# Antibody variants against Snaclec A5

The target is Snaclec A5: DQDCLPGWSSHEGHCYKVFNLDKTWEDAEKFCTEQANSGHLVSIDSKKEANFVAELVSQNIKETRRTDFVWIGLRAEDKRQHCSSEWSDGSSINYQNWIEAESKKCLGLEKQTRYRKWVNLNCGKPYRFTCEI

The starting Fv, with heavy (HC) and light (LC) chains each numbered sequentially: VH: QVQLVQSGAEVKKPGSSVKVSCKASGGTINDYGVSWVRQAPGQGLEYLGWIRPSKRTKKYNEKFKGRVTITADKSTSTAYMELSSLRSEDTAVYYCARSLGPIPTGNLMGYWGQGTMVTVSS VL: DVVMTQSPLSLPVTLGQPASISCRSSQSLKHINFGYLLYWFQQRPGQSPRRLIYKVSNRDSGVPDRFSGSGSGTDFTLKISRVEAEDVGVYYCMQDSHAPPTFGQGTKLEIK

Structure prediction before any mutation:
């Protein structure tokens, strides 16, 4: 394996680190880019990588709550979520109250599944996160 | 020793697109970072973006976002850069360059392709 | 974006004499994890760029030891102790401490 920076863990040619800092998804992504220009919140491309990341989080995360999450590098970007532009009577939709659809576009790992399941979360909530470089 | 071989020169009309290839021989790009850099005639070097094929991670210079698409084919160890909506000021030699090590940060642009001249003229 | 400013832009040098090229960044290149990510490239007439130095002072394999780099903060220097005919070309600094990577405008080295 290649040599990672001190405090980073190597897996299949990539380096990973869990940060015990609470940041919104966007701030966490920016933080990872500041660690290295090639840096990002972790992406998980296989079951093997998922298991590695889950174990890494479990070994390094501190002072977690009973229900807790860790950010990963996936955000729902699809603007093709249904946009009902009209009520059935032809009037425009001027008021919307779709809290779940708008506020839960970012993905995190769920502590209760030992960080194995991905869940949609409010991107503005601060959680721990894992960077990959 | 790895060599990066780029596709041949192109002459294009404004508004069209060009796709430049960059193939590794004597090695691979799959586990490394591949950067794209251009040089207008008589001018300096300008960064376009990069790709890390093993993770399909990409970053673009914001100046070119929306017009540049960088991809890779791991089976042929070939990177591609496509520039759309071409303008005369896009006339330049386009280079690919591979990182020396698997982590691109700190290791950028260790090996360079020969360059591909793209001429955009009416 | 970080602006990289080279001086001089044109550098005529007598064979066998030293040459010095300055590169100044618009902000500190100190990186939280990597020190200073400052590179030097050489482009000989009609050729692709070639990396000479990475991380301020580290020569790439095959680069003659007459090339040396130094600097910190915002000020960096490439020195050639004794210029040879093969050193003719344009020299670029580049930073990767801040996204996106940015190049200096180049210094054309010529033999008097």
């Amino acid at each position: 394996d290649q040599d990672c920076l001190p405090g980073w863990s190597s897996h299949e040619g990539h380096c990973y680190k869990v940060f015990n800092l609470d940041k919104t998804w966007e701030d966490a992504e920016k933080f990872c880019t500041e660690q290295a220009n090639s840096g990002h919140l972790v992406s998980i491309d296989s079951k093997k990588e998922a298991n590695f990341v889950a174990e890494l989080v479990s070994q390094n995360i501190k002072e977690t709550r009973r229900t807790d999450f860790v950010w990963i590098g996936l955000r729902a970007e699809d603007k093709r979520q249904h946009c009902s532009s009209e009520w059935s009577d032809g009037s425009s939709i001027n008021y919307q109250n779709w809290i779940e659809a708008e506020s839960k576009k970012c993905l995190g790992l769920e502590k209760q599944t030992r960080y194995r399941k991905w869940v949609n979360l409010n991107c503005g909530k601060p959680y721990r996160f894992t960077c990959e470089i | 020793q790895v060599q990066l071989v780029q596709s041949g020169a192109e002459v294009k009309k404004p508004g069209s697109s060009v796709k430049v290839s960059c193939k590794a021989s004597g090695g691979t790009i799959n586990d490394y970072g591949v950067s794209w850099v251009r040089q207008a005639p008589g001018q300096g070097l300008e960064y376009l973006g990069w790709i890390r094929p093993s993770k399909r991670t990409k970053k673009y210079n914001e100046k070119f976002k929306g017009r540049v698409t960088i991809t890779a084919d791991k089976s042929t160890s070939t990177a591609y850069m496509e520039l759309s909506s071409l303008r005369s000021e896009d006339t330049a030699v386009y280079y690919c360059a591979r990182s020396l090590g698997p982590i691109p940060t700190g290791n950028l642009m260790g090996y360079w392709g020969q360059g591909t001249m793209v001429t955009v003229s009416s | 974006d970080v602006v990289m400013t080279q001086s001089p832009l044109s550098l005529p040098v007598t064979l066998g004499q030293p040459a010095s090229i300055s590169c100044r960044s618009s902000q500190s290149l100190k990186h939280i994890n990597f020190g200073y990510l400052l590179y030097w490239f050489q482009q000989r007439p009609g050729q692709s760029p070639r990396r000479l130095i990475y991380k301020v002072s580290n020569r790439d394999s095959g680069v003659p030891d007459r090339f040396s780099g130094s600097g910190s903060g915002t000020d960096f220097t490439l020195k050639i102790s004794r210029v040879e005919a093969e050193d003719v070309g344009v020299y670029y600094c580049m930073q990767d401490s801040h996204a996106p990577p940015t190049f200096g405008q180049g210094t054309k080295l010529e033999i008097k």

Every structure and binding effect described here is a computational prediction, not a measurement.

1. HC T57W replaces a CDR-H2 threonine that rests against target H40. The variant is predicted to bind about as well as the start, which remains the running best. The tryptophan spreads over target H14, D89, E132 and I133 and hydrogen-bonds to S43 and D89, but the broader footprint brings no evident benefit.

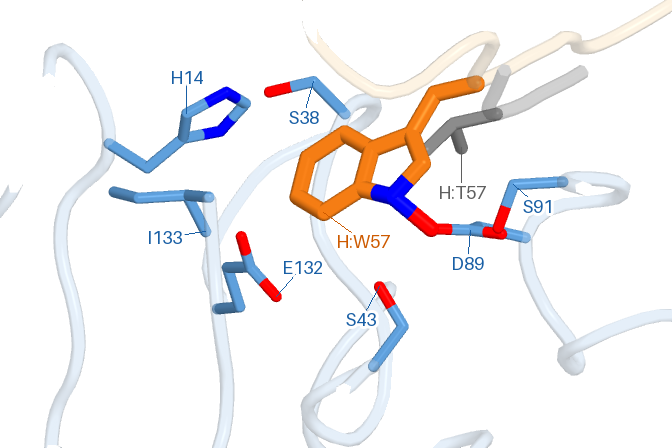
HC T57W near target H14, D89, E132 and I133, with the old side chain gray, the new one orange and target residues blue. Each close-up shows one of several predicted models, with close polar atoms joined by dashes; some don't hold up in repeat predictions, and the text doesn't count them.

2. HC K59H changes a CDR-H2 lysine that hydrogen-bonds to the backbone of target N37. The prediction is that this probably weakens binding, so the lysine stays. Histidine, perhaps too short, finds no lasting partner. HC K55 also loses its salt bridge to target D45, and HC T105 its bond to target N37, so any cost may be partly indirect.

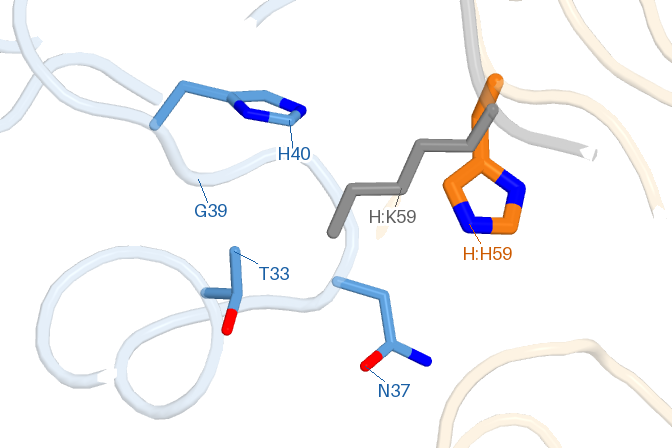
HC K59H with target T33, N37, G39 and H40.

3. HC T57W + LC D96E + LC S97T + LC A99L alters the threonine on target H40 and three CDR-L3 residues: the aspartate hydrogen-bonds to target N37, which the serine and alanine only graze. With these in place, the target should be engaged better, and this becomes the running best. HC W57 covers target H14, H40, D89, E132 and I133. LC E96 keeps the bonds to target N37, LC T97 stays peripheral, and LC L99 now packs against that asparagine. Extra buried surface may explain the gain, but no single edit can take the credit.

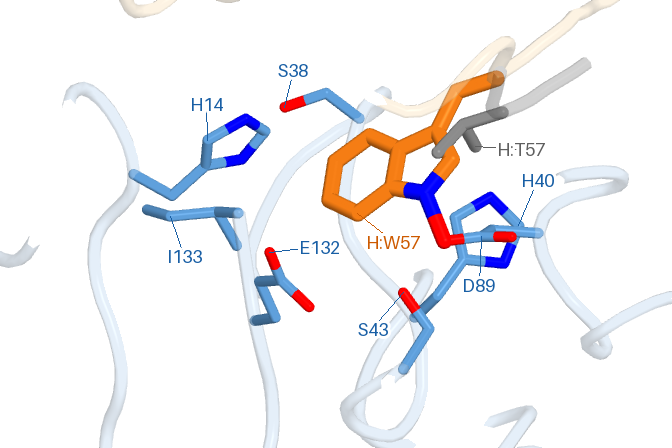
HC T57W among target H14, H40, D89, E132 and I133.

4. HC D31V replaces a CDR-H1 aspartate with no stable target contact. The predicted strength of binding grows, and the edit is carried forward. Valine brushes target E12 and G13, while HC P102 settles against that glycine. Removing a negative charge near target E12 plausibly matters more than this light packing.

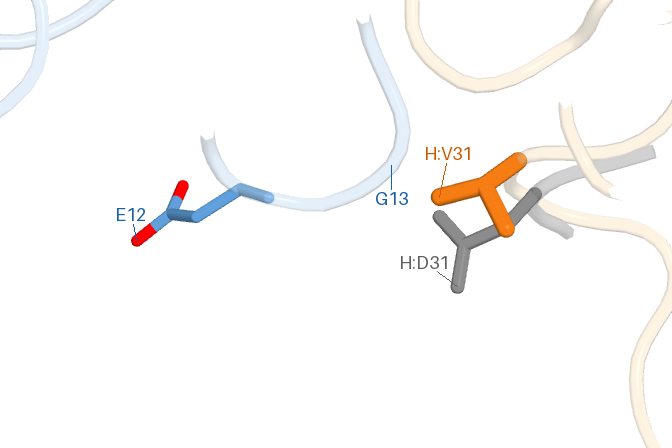
HC D31V beside target E12 and G13.

5. HC R56G removes a CDR-H2 side chain that has no hold on the target. This variant is computed to bind slightly better and becomes the running best. Glycine makes no lasting contact either, so the contacts do not explain the gain; it may ease the loop's backbone geometry.

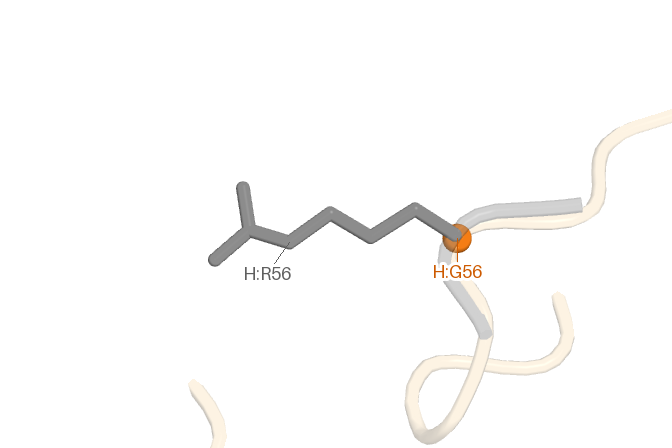
HC R56G, with no target residue near enough to draw.

6. HC W57R exchanges the tryptophan now lying across target H14, S38, H40, E132 and I133. The edit should make binding no different, and tryptophan stays. Arginine leans on target H40 and hydrogen-bonds to it and to S43, so polar contacts may make up for the lost aromatic surface.

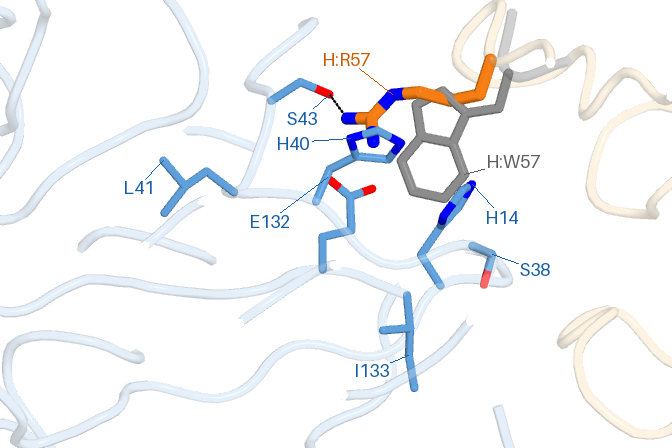
HC W57R with target H14, H40, S43 and E132.

7. HC N107H changes a CDR-H3 asparagine that lacks a regular target partner. With histidine in place, the target is predicted to be engaged about as well as by the running best, and the edit is dropped. A hydrogen bond forms to target Q2, but an exposed bond to a possibly mobile chain end may be worth little.

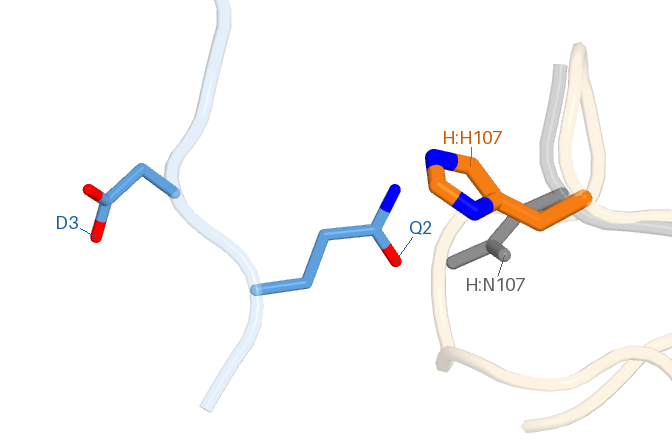
HC N107H near target Q2 and D3.

8. HC I29L + HC V31N + HC T105P + LC K30L changes two residues without stable contacts, HC I29 and LC K30, and two with light ones: HC V31 by target E12 and G13, and HC T105 by target A36, N37 and S38. Computed binding strength shrinks sharply, and none is kept. HC N31 still only skims the target, HC P105 grazes just target A36, HC W57 leaves target H14, and LC N33 leaves target L5. Proline may distort CDR-H3, though the edits cannot be separated.

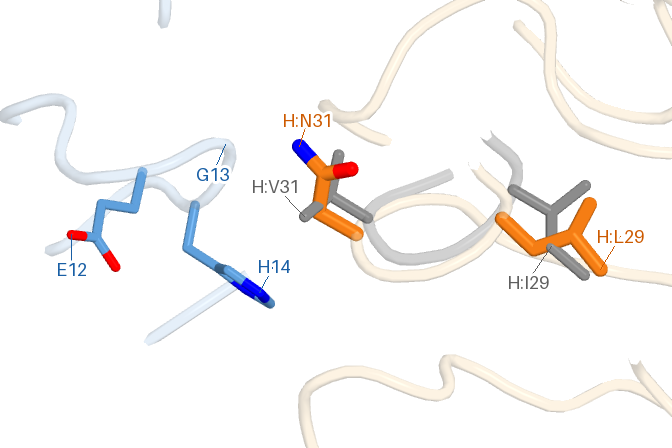
HC V31N and HC I29L with target E12, G13 and H14.

9. HC T105S trims the CDR-H3 threonine that skims target A36, N37 and S38. The variant is expected to bind about the same, so threonine remains. Serine still brushes target A36 and N37, suggesting that the methyl group is dispensable.

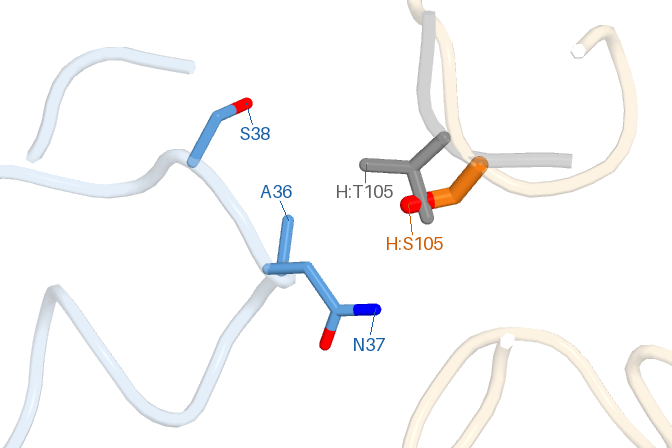
HC T105S beside target A36, N37 and S38.

10. HC K55R replaces a CDR-H2 lysine that lies against target H14, hydrogen-bonds to S43 and forms salt bridges with D45, E49 and E132. The edit should make binding weaker, and it is set aside. Arginine keeps the salt bridges and adds a bond to target Y16, but loses the bond to the S43 backbone and the packing against D45 and E132. This acidic pocket seems to suit a compact ammonium group better than a broad guanidinium.

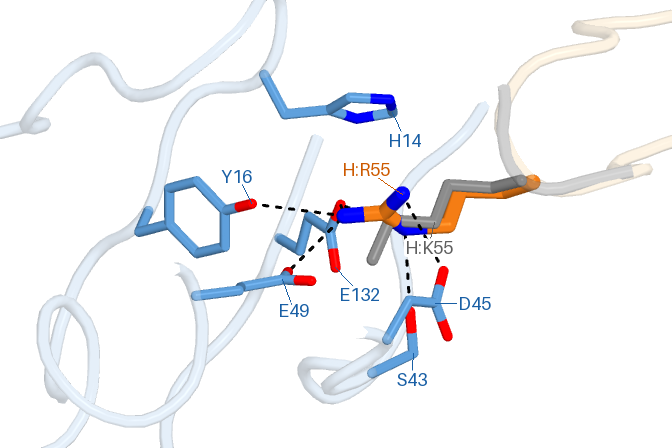
HC K55R among target Y16, S43, D45, E49 and E132.

11. LC P101L changes a CDR-L3 proline with no persistent target contact. With leucine in place, modelled engagement roughly matches that of the running best, which stands. Leucine finds no target partner either, which probably explains the tolerance.

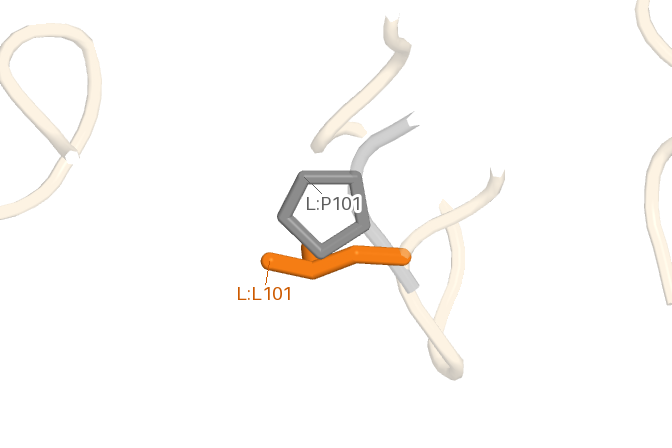
LC P101L, with no target residue close enough to show.

12. HC T105F puts an aromatic ring where threonine lightly meets target A36, N37 and S38. The predicted strength of binding shrinks, and threonine stays. Phenylalanine presses against target A36, S38 and I133, while HC P102 comes off target G13. Since serine is tolerated, the likely trouble is bulk displacing CDR-H3.

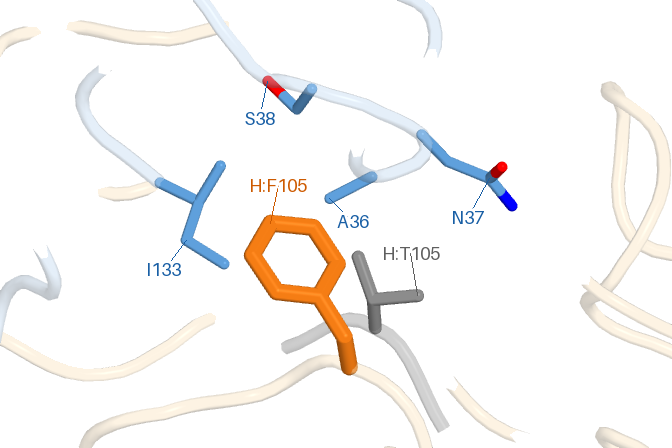
HC T105F with target A36, N37, S38 and I133.

13. HC K59H returns, on a design where the lysine only grazes target N37. This time the variant is predicted to bind about the same, and the running best is unchanged. Histidine again makes no stable contact, but here there is no lysine hydrogen bond to lose, which may explain the difference from trial 2.

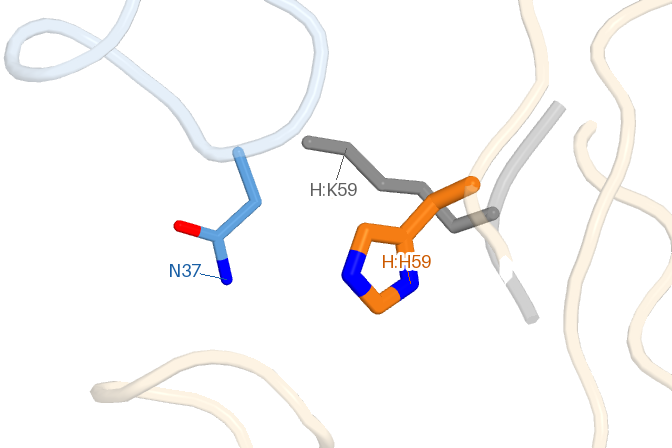
HC K59H near target N37.

14. LC E96D shortens a glutamate whose backbone hydrogen-bonds to target N37. The edit should leave binding much as it is, and glutamate is retained. Aspartate keeps the backbone bond and adds a side-chain bond, while LC L99 loses its packing on target N37. The backbone bond, available to either acid, may be what counts.

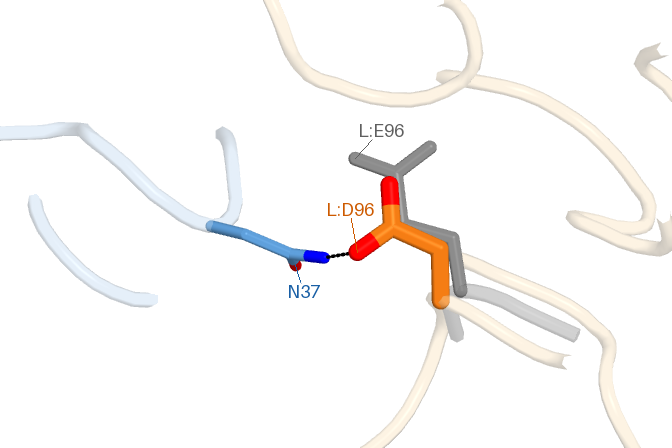
LC E96D beside target N37.

15. HC W50S + HC I103Q + HC T105F + LC H31V alters the tryptophan on target S38, the isoleucine on target H14 and C15, and a threonine and histidine that skim the target between E34 and S38. With these in place, predicted engagement is far worse than for the running best, and all are discarded. The complex cannot be modelled reliably, so the new contacts are unknown. HC T105F is unfavorable alone, and losing two hydrophobic side chains may add to the damage.

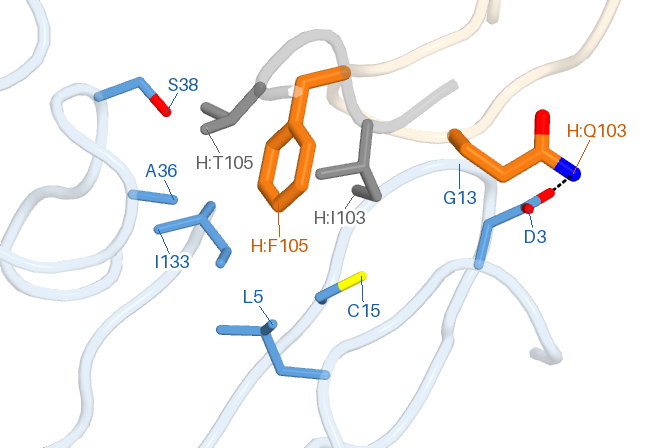
HC I103Q and HC T105F with target G13, C15, A36, S38 and I133.

16. HC K58T + HC L100K + LC K30L + LC E96D changes three residues without lasting target contacts, plus the glutamate whose backbone bonds to target N37. The computed strength of binding persists, and the edits are not taken up. LC D96 preserves that bond, HC K100 just reaches target D1, and the other two remain unengaged, so the changes are probably too conservative or peripheral to matter.

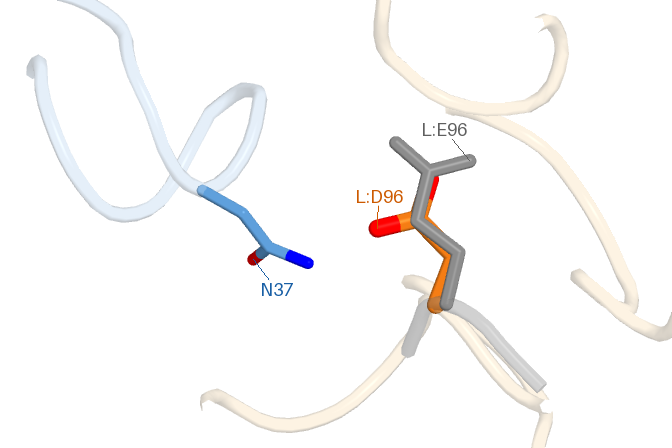
LC E96D with target N37.

The best design overall comes from trial 5 and carries HC D31V + HC R56G + HC T57W + LC D96E + LC S97T + LC A99L. It is predicted to bind far better than the start, with moderate confidence in the modelled interface.

Its sequence: VH: QVQLVQSGAEVKKPGSSVKVSCKASGGTINVYGVSWVRQAPGQGLEYLGWIRPSKGWKKYNEKFKGRVTITADKSTSTAYMELSSLRSEDTAVYYCARSLGPIPTGNLMGYWGQGTMVTVSS VL: DVVMTQSPLSLPVTLGQPASISCRSSQSLKHINFGYLLYWFQQRPGQSPRRLIYKVSNRDSGVPDRFSGSGSGTDFTLKISRVEAEDVGVYYCMQETHLPPTFGQGTKLEIK

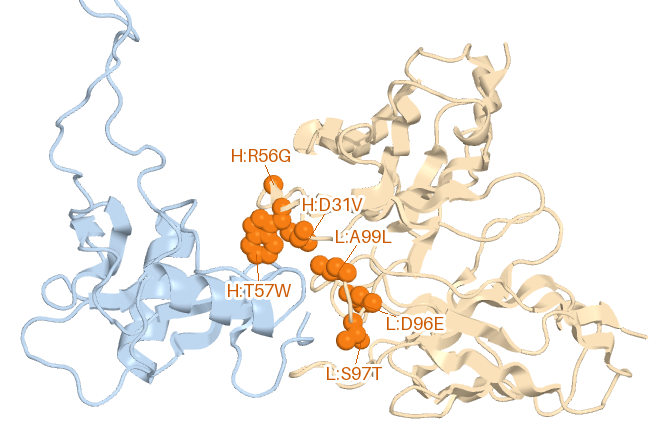
The final complex, with the target pale blue, the binder pale orange and side chains that differ from the start as orange spheres.

The predictions favor an interface built around CDR-H2. Lysine suits HC 55 better than arginine does, reaching target S43, D45, E49 and E132. HC R52 and HC S54 engage target H14, HC W50 rests on target S38, and HC 57 takes tryptophan or arginine against target H40. HC I103 supplies hydrophobic packing on target H14 and C15, while LC N33 and LC F34 together cover target L5, Q35 and A36. Of these positions, only HC 55 and HC 57 are tested singly.

At target N37, either acid at LC 96 provides the backbone bond, and leucine at LC 99 is favored only as part of a group. The predictions also prefer valine to aspartate at HC 31, near target E12, and slightly prefer glycine to arginine at HC 56. HC 105 is best kept small, as threonine or serine, avoiding phenylalanine and possibly proline. Added contacts alone are no assurance of tighter predicted binding.